The target is the zinc-dependent sulfurtransferase SufU from the Terrabacteria group.

Target sequence: MPTLTNQMMREIIVDHYTYPRNKREPNGSNYEKIHMHSDNCIDDIDVYVLKEDGIIKDACFTGIGCTISTASTDILCELVKGKKIKEADEILANYDAMIHEAPFDENVLDEAVVFMNTSKQAARIRCAMLGCTAIGELIKK

Starting binder sequence: SILREMIEEFKEMVRRIFSEEDREAYEEFMEMVEEEFDEFLDLVDDDDDDDDEEDIEFLMRIMAVLMEEYEERRARRRRR

In silico complex, binder last:
Amino acid sequence: MPTLTNQMMREIIVDHYTYPRNKREPNGSNYEKIHMHSDNCIDDIDVYVLKEDGIIKDACFTGIGCTISTASTDILCELVKGKKIKEADEILANYDAMIHEAPFDENVLDEAVVFMNTSKQAARIRCAMLGCTAIGELIKK
Amino acid sequence: SILREMIEEFKEMVRRIFSEEDREAYEEFMEMVEEEFDEFLDLVDDDDDDDDEEDIEFLMRIMAVLMEEYEERRARRRRR
């Protein structure tokens, strides 16, 4: 990855919010599903993961979320698709570390590094962790 | 800037559609609206008069999402 400026990171976030690749209904049956919401937050999404033989075959989400939660969920869905469960766990652990300002490996995060500066506000941490938490729960089941 | 003018117009519209229903529902929804617009302004991080069409489109999408949430909340309250 080339070094990203703040403007480039912002453009990637906006692109995944405006044109999400993984905001769609699950394609078939056998998806695991989790609902993520809060009473006083716009975030109200369903996240879906399809696992076959220890591999994440598909990941998607539906519903309504804020800019950060939508973009981060979309990017994380894209990153974990095609990964073995252990590889996906590594991606999610490094993302969690990044959001909480702990050491992390940017090489496993690819586009998800664009959220590295979201930790400035507690509300933005919640938005940034919504998809990570959802996918993490789904791959454990 | 035009983005901030659009934001203020949207907030004014929200205030008007709630004033006849329930002050507490308005305050809850407006808190969500304020947070979403604060996030948007952080992302664009721009206080000059830039008429960036992509930023305007982004803001319009946010407003559409907020109105969808308003309608869903309104429908739930009317079921009572």

All structures and outcomes here were computed predictions, and none was measured in a laboratory.

The first candidate carried L43A/E57S, and the predicted effect on affinity was detrimental. In the starting binder, which remained the reference, L43 on helix 2 had rested against target R10, I13 and T67, while E57 had no steady partner. The candidate could not be placed reliably on the target. Alanine may have been too small to replace leucine, although the two mutations were not separated.

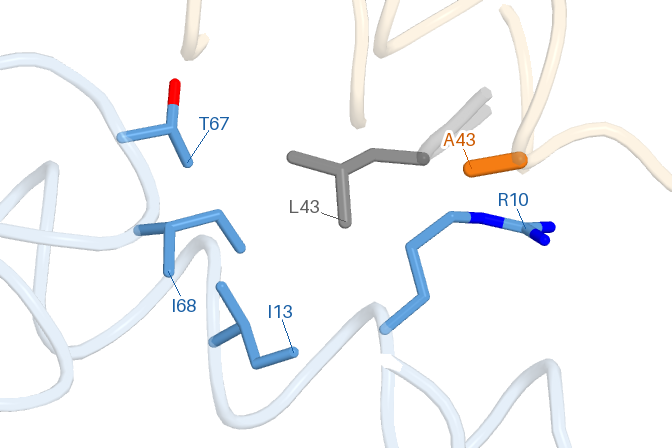
L43A near target R10, I13, T67 and I68, with the old side chain gray, the new one orange and target residues blue. Each close-up shows one of several predicted models, with close polar atoms joined by dashes; a bond that most other predictions lack is treated as absent in the text.

Under E28D/E39K, modelled binding was essentially unaffected, and the reference stayed. Binder position 28 had no steady contact with either acid. E39 had hydrogen-bonded to the backbone of target T67 and I68. Lysine gave up those bonds but lay against I68 and R124, which may have compensated.

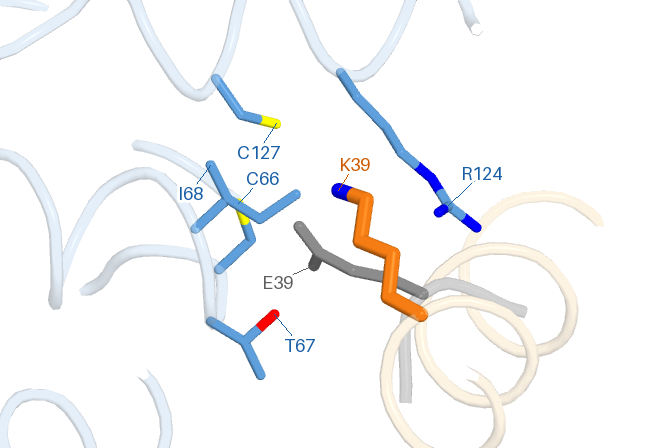
E39K near target C66, T67, I68, R124 and C127.

Carrying E36N/E69N, the binder was predicted to bind more strongly, and it became the reference. N36 kept the glutamate's contact with target C66 and hydrogen bonds to T67, while position 69 on helix 3 moved from target I42 to I64. The whole pose shifted: binder E54 gained a hydrogen bond to target Q7, and binder D55 a salt bridge to target R10, though some packing was lost. The shorter, neutral amides may together have allowed a better fit.

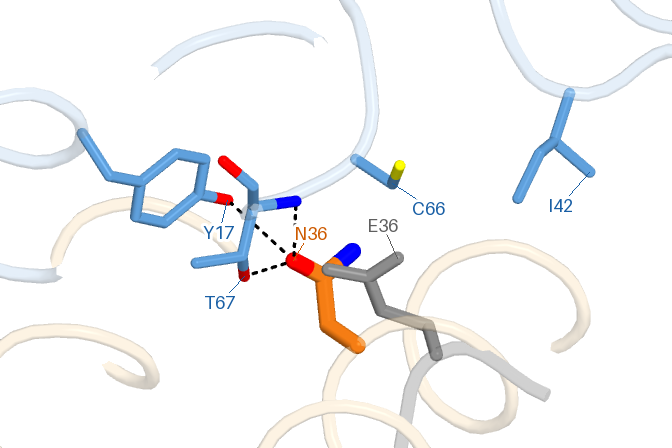
E36N near target Y17, I42, C66 and T67.

For L43V/D55S, the expected effect on affinity was strongly detrimental, and the pair was dropped. No dependable pose emerged. Valine has less reach than the leucine that had met target R10 and I13, and serine cannot replace the salt bridge from D55 to R10. Either loss could have been responsible.

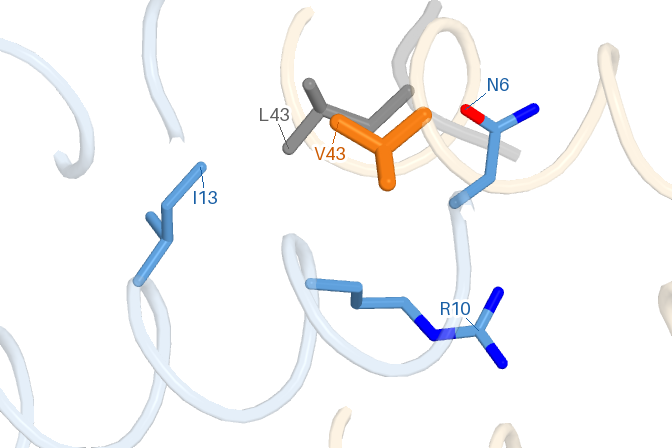
L43V near target N6, R10 and I13.

Under V65T, predicted binding was better, and the mutation was kept. Threonine, like valine, sat against target Y17 and T18, and binder R61 gained a salt bridge to target D15. A hydroxyl on a side chain of similar shape may have suited these partly polar neighbours, although it made no hydrogen bond to them.

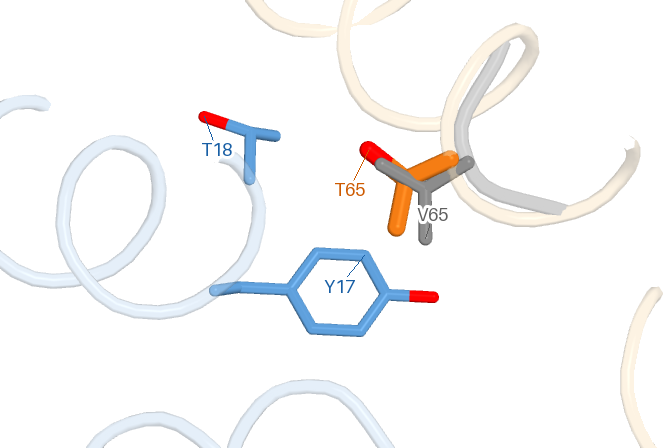
V65T near target Y17 and T18.

With V44W/R76Y, the binder was probably weaker than the reference in the model, and it was set aside. Tryptophan extended the contact at position 44 from target R10 to V14, but binder I62 lost its own contact with V14, suggesting crowding. A new salt bridge from binder R73 to target D44 did not offset the cost. Position 76 had no steady partner before or after.

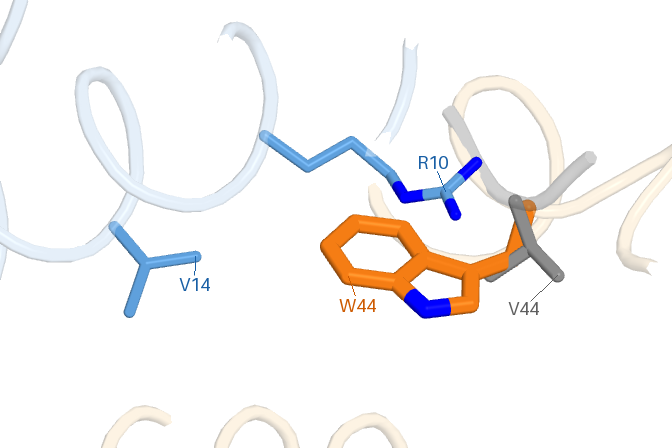
V44W near target R10 and V14.

The computed effect of E54G/D55E on affinity was detrimental, so the reference was unchanged. E55 preserved the salt bridge to target R10, but glycine left position 54 almost out of reach of target Q7. That loss, or glycine's tendency to loosen a helix, may have explained the decline.

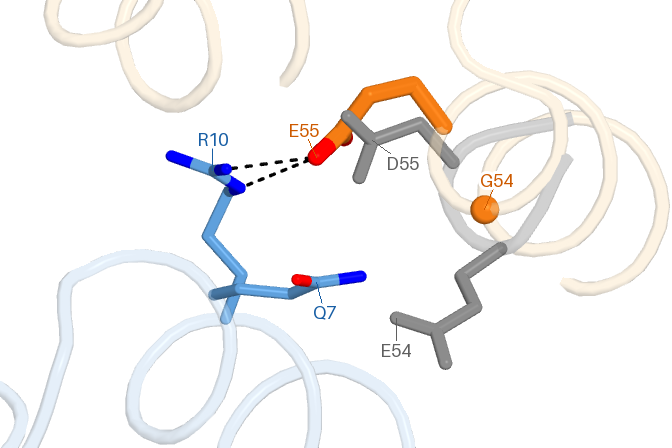
E54G/D55E near target Q7 and R10.

Under E28Y/D46S, binding was predicted to improve, and this candidate became the reference. E28 had only grazed target I42, whereas tyrosine packed against it and hydrogen-bonded to its backbone. Position 46, in a binder loop, had no steady contact in either form. Better coverage of the hydrophobic I42 was thus the likelier cause.

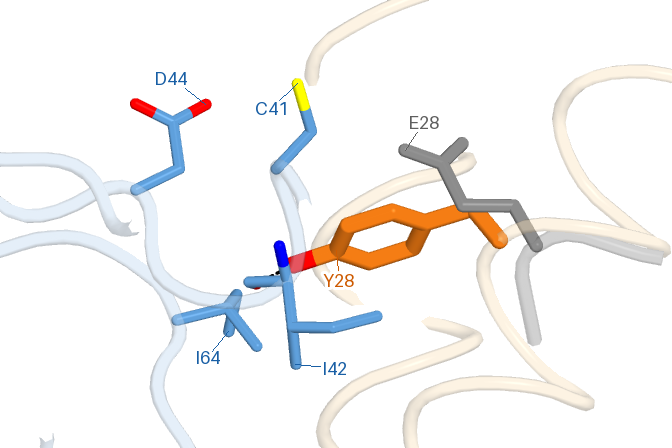
E28Y near target C41, I42, D44 and I64.

Carrying N69I, the binder was expected to be weaker, and N69 was retained. Both side chains touched target I64, but the surroundings changed. Binder M32 exchanged target G65 and C66 for I64, and binder E72 lost its salt bridge to target K23. The branched side chain apparently disturbed its neighbours, even though it matched I64 in hydrophobicity.

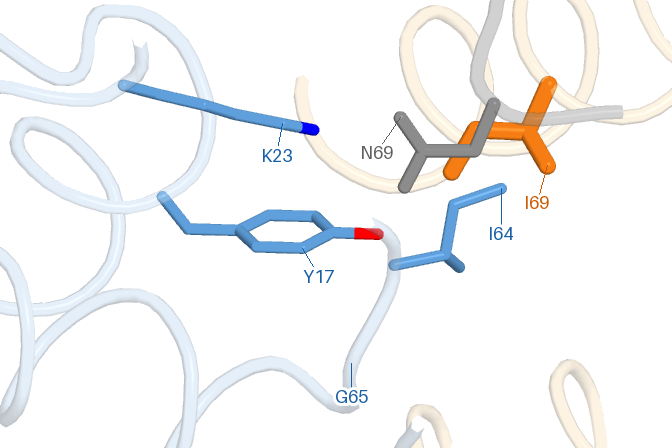
N69I near target Y17, K23, I64 and G65.

The modelled effect of M32T on affinity was detrimental, and methionine stayed. It had spanned target I42, G65 and C66, whereas threonine reached only I42. Binder E31 also lost contact with I42. Covering these target loops seemed to require a long, flexible side chain.

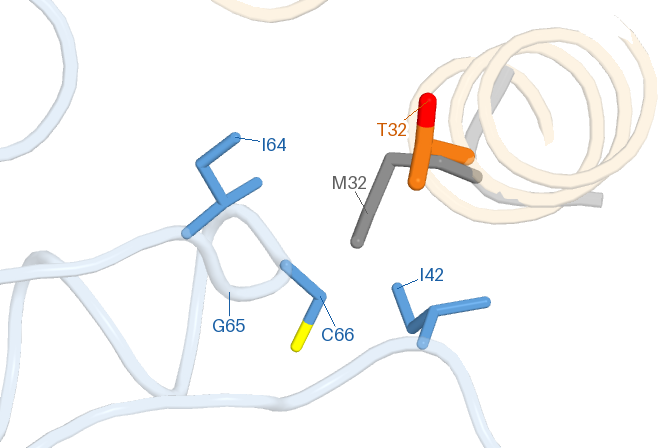
M32T near target I42, I64, G65 and C66.

Under L43M/F58R, computed binding was better, and both mutations were carried forward. M43 reproduced leucine's contacts with target R10 and I13. On helix 3, R58 kept phenylalanine's packing against target R10, E11 and V14, and added hydrogen bonds to Q7 and a salt bridge to E11. These gains plausibly outweighed the like charge of R10 nearby and the loss of two pairings, binder E54 with Q7 and binder R61 with target D15. Neither mutation was tested alone.

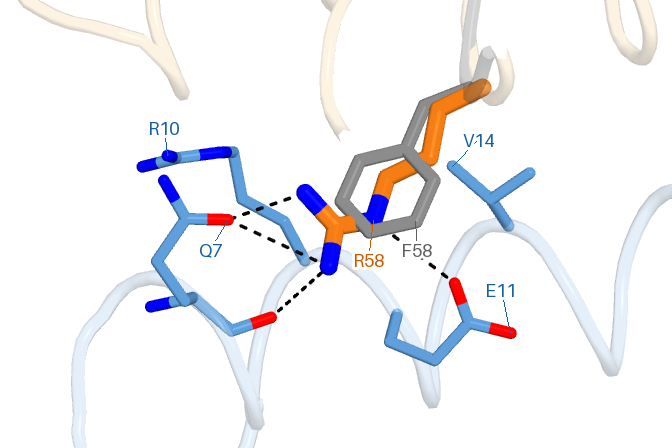
F58R near target Q7, R10, E11 and V14.

With I62L/E72D, the binder was predicted to be far weaker than the reference, and it was discarded. Leucine kept target Y17 but lost V14. The shorter aspartate lost both the salt bridge to target K23 and the contact with I64, and binder N36 no longer hydrogen-bonded to Y17. Even conservative mutations could evidently remove needed shape and reach.

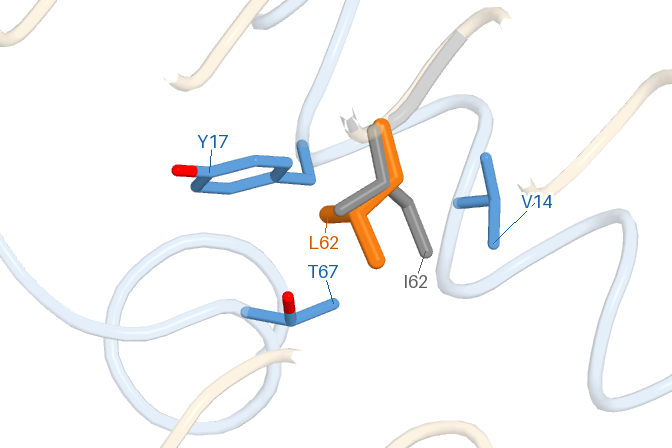
I62L near target V14, Y17 and T67.

For E31R/D42E, little or no effect on affinity was expected, and the reference stood. R31 only brushed target I42, against which glutamate had packed. E42 lost the aspartate's contact with target Q121 but kept the salt bridge to R124, suggesting that charge mattered more than length there.

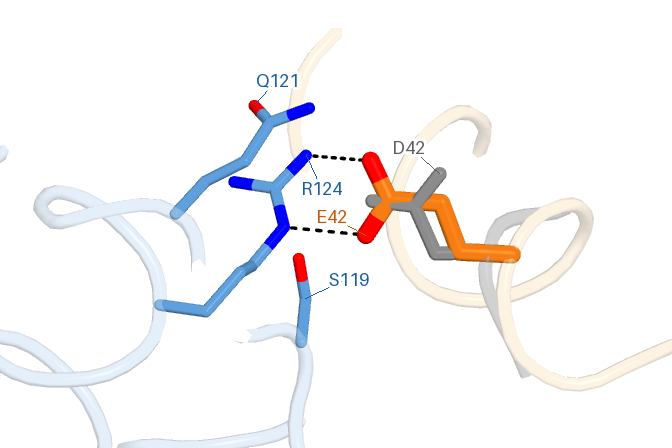
D42E near target S119, Q121 and R124.

Under D42L/E72R, predicted binding was much worse, and the pair was rejected. The model found no trustworthy pose. Leucine removed the acid that had paired with target R124, and arginine put a positive charge where glutamate had paired with target K23. With both salt bridges ruled out at once, their separate importance remained unknown.

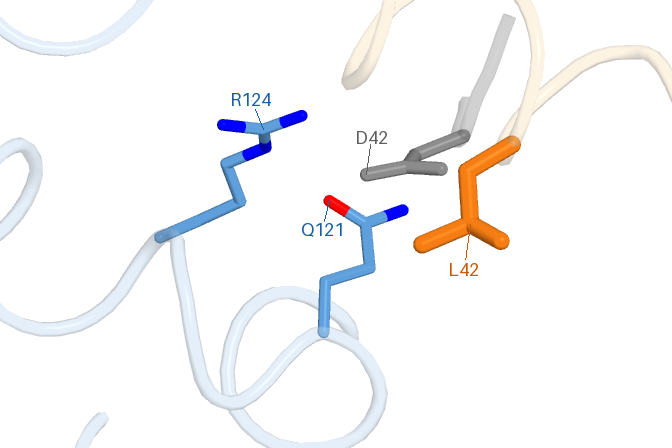
D42L, laid onto the earlier design's pose, near target Q121 and R124.

Carrying Y28I/D38G, the binder was modelled as stronger, and it replaced the reference. I28 still packed against target I42 without tyrosine's hydrogen bond, and binder R73 gained a bond to the I42 backbone. G38 kept its hydrogen bond to target R124, which used the binder's backbone and needed no side chain. The contacts did not reveal which mutation helped.

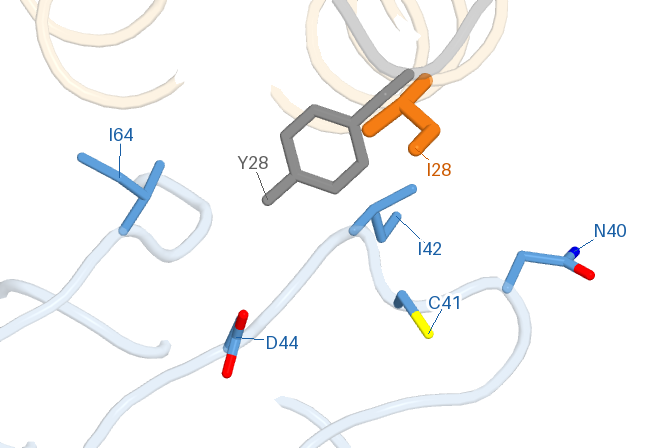
Y28I near target N40, C41, I42, D44 and I64.

The predicted effect of M43H/E72I on affinity was strongly detrimental, and the reference was kept. No reliable pose was obtained. Histidine put a rigid, polar ring where methionine had lain against target R10 and I13, and isoleucine could not form a salt bridge with target K23. Either mutation could have undermined the interface.

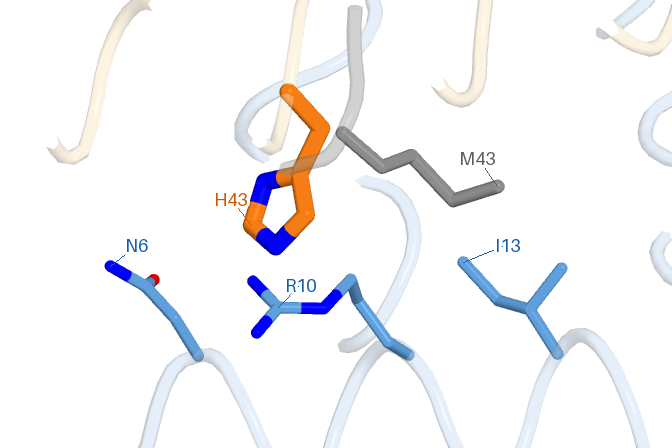
M43H, laid onto the earlier design's pose, near target N6, R10 and I13.

The best design overall carried E28I/E36N/D38G/L43M/D46S/F58R/V65T/E69N. It was predicted to bind far better than the starting binder, with a confidently modelled interface.

Final binder sequence: SILREMIEEFKEMVRRIFSEEDREAYEIFMEMVEENFGEFLDMVDSDDDDDDEEDIERLMRIMATLMENYEERRARRRRR

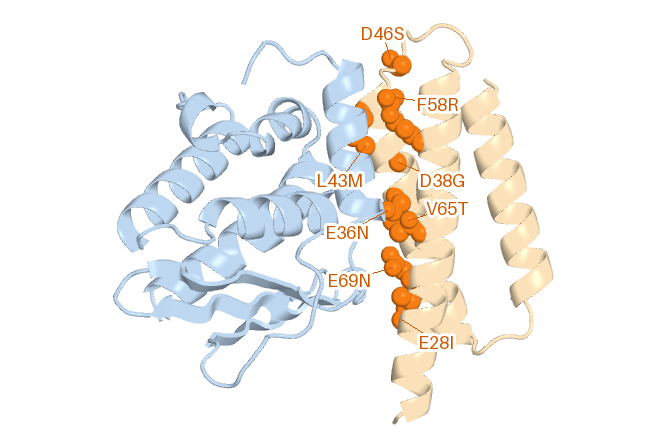
The final complex, with the target pale blue, the binder pale orange and side chains that differ from the start shown as orange spheres.

On binder helix 2, the predictions favored a sizeable, largely hydrophobic residue at 28 against target I42, methionine at 32 across I42, G65 and C66, and asparagine at 36 bonding to Y17 and T67. They also favored an acid at 42 facing target R124, and leucine or methionine at 43 against R10 and I13.

On helix 3, they favored an acid at 55 for target R10, arginine at 58 for Q7 and E11, and isoleucine at 62 for V14 and Y17. Threonine suited 65 beside Y17 and T18, asparagine suited 69 beside I64, and glutamate at 72 had the charge and reach for K23.

The changes to avoid, by these predictions, were shortening the side chain at 32 and putting isoleucine at 69. Less certainly, since they came only in pairs, the same held for small or polar residues at 43, tryptophan at 44, glycine at 54, leucine at 62, loss of the acid at 42 or 55, and the replacements tried for E72.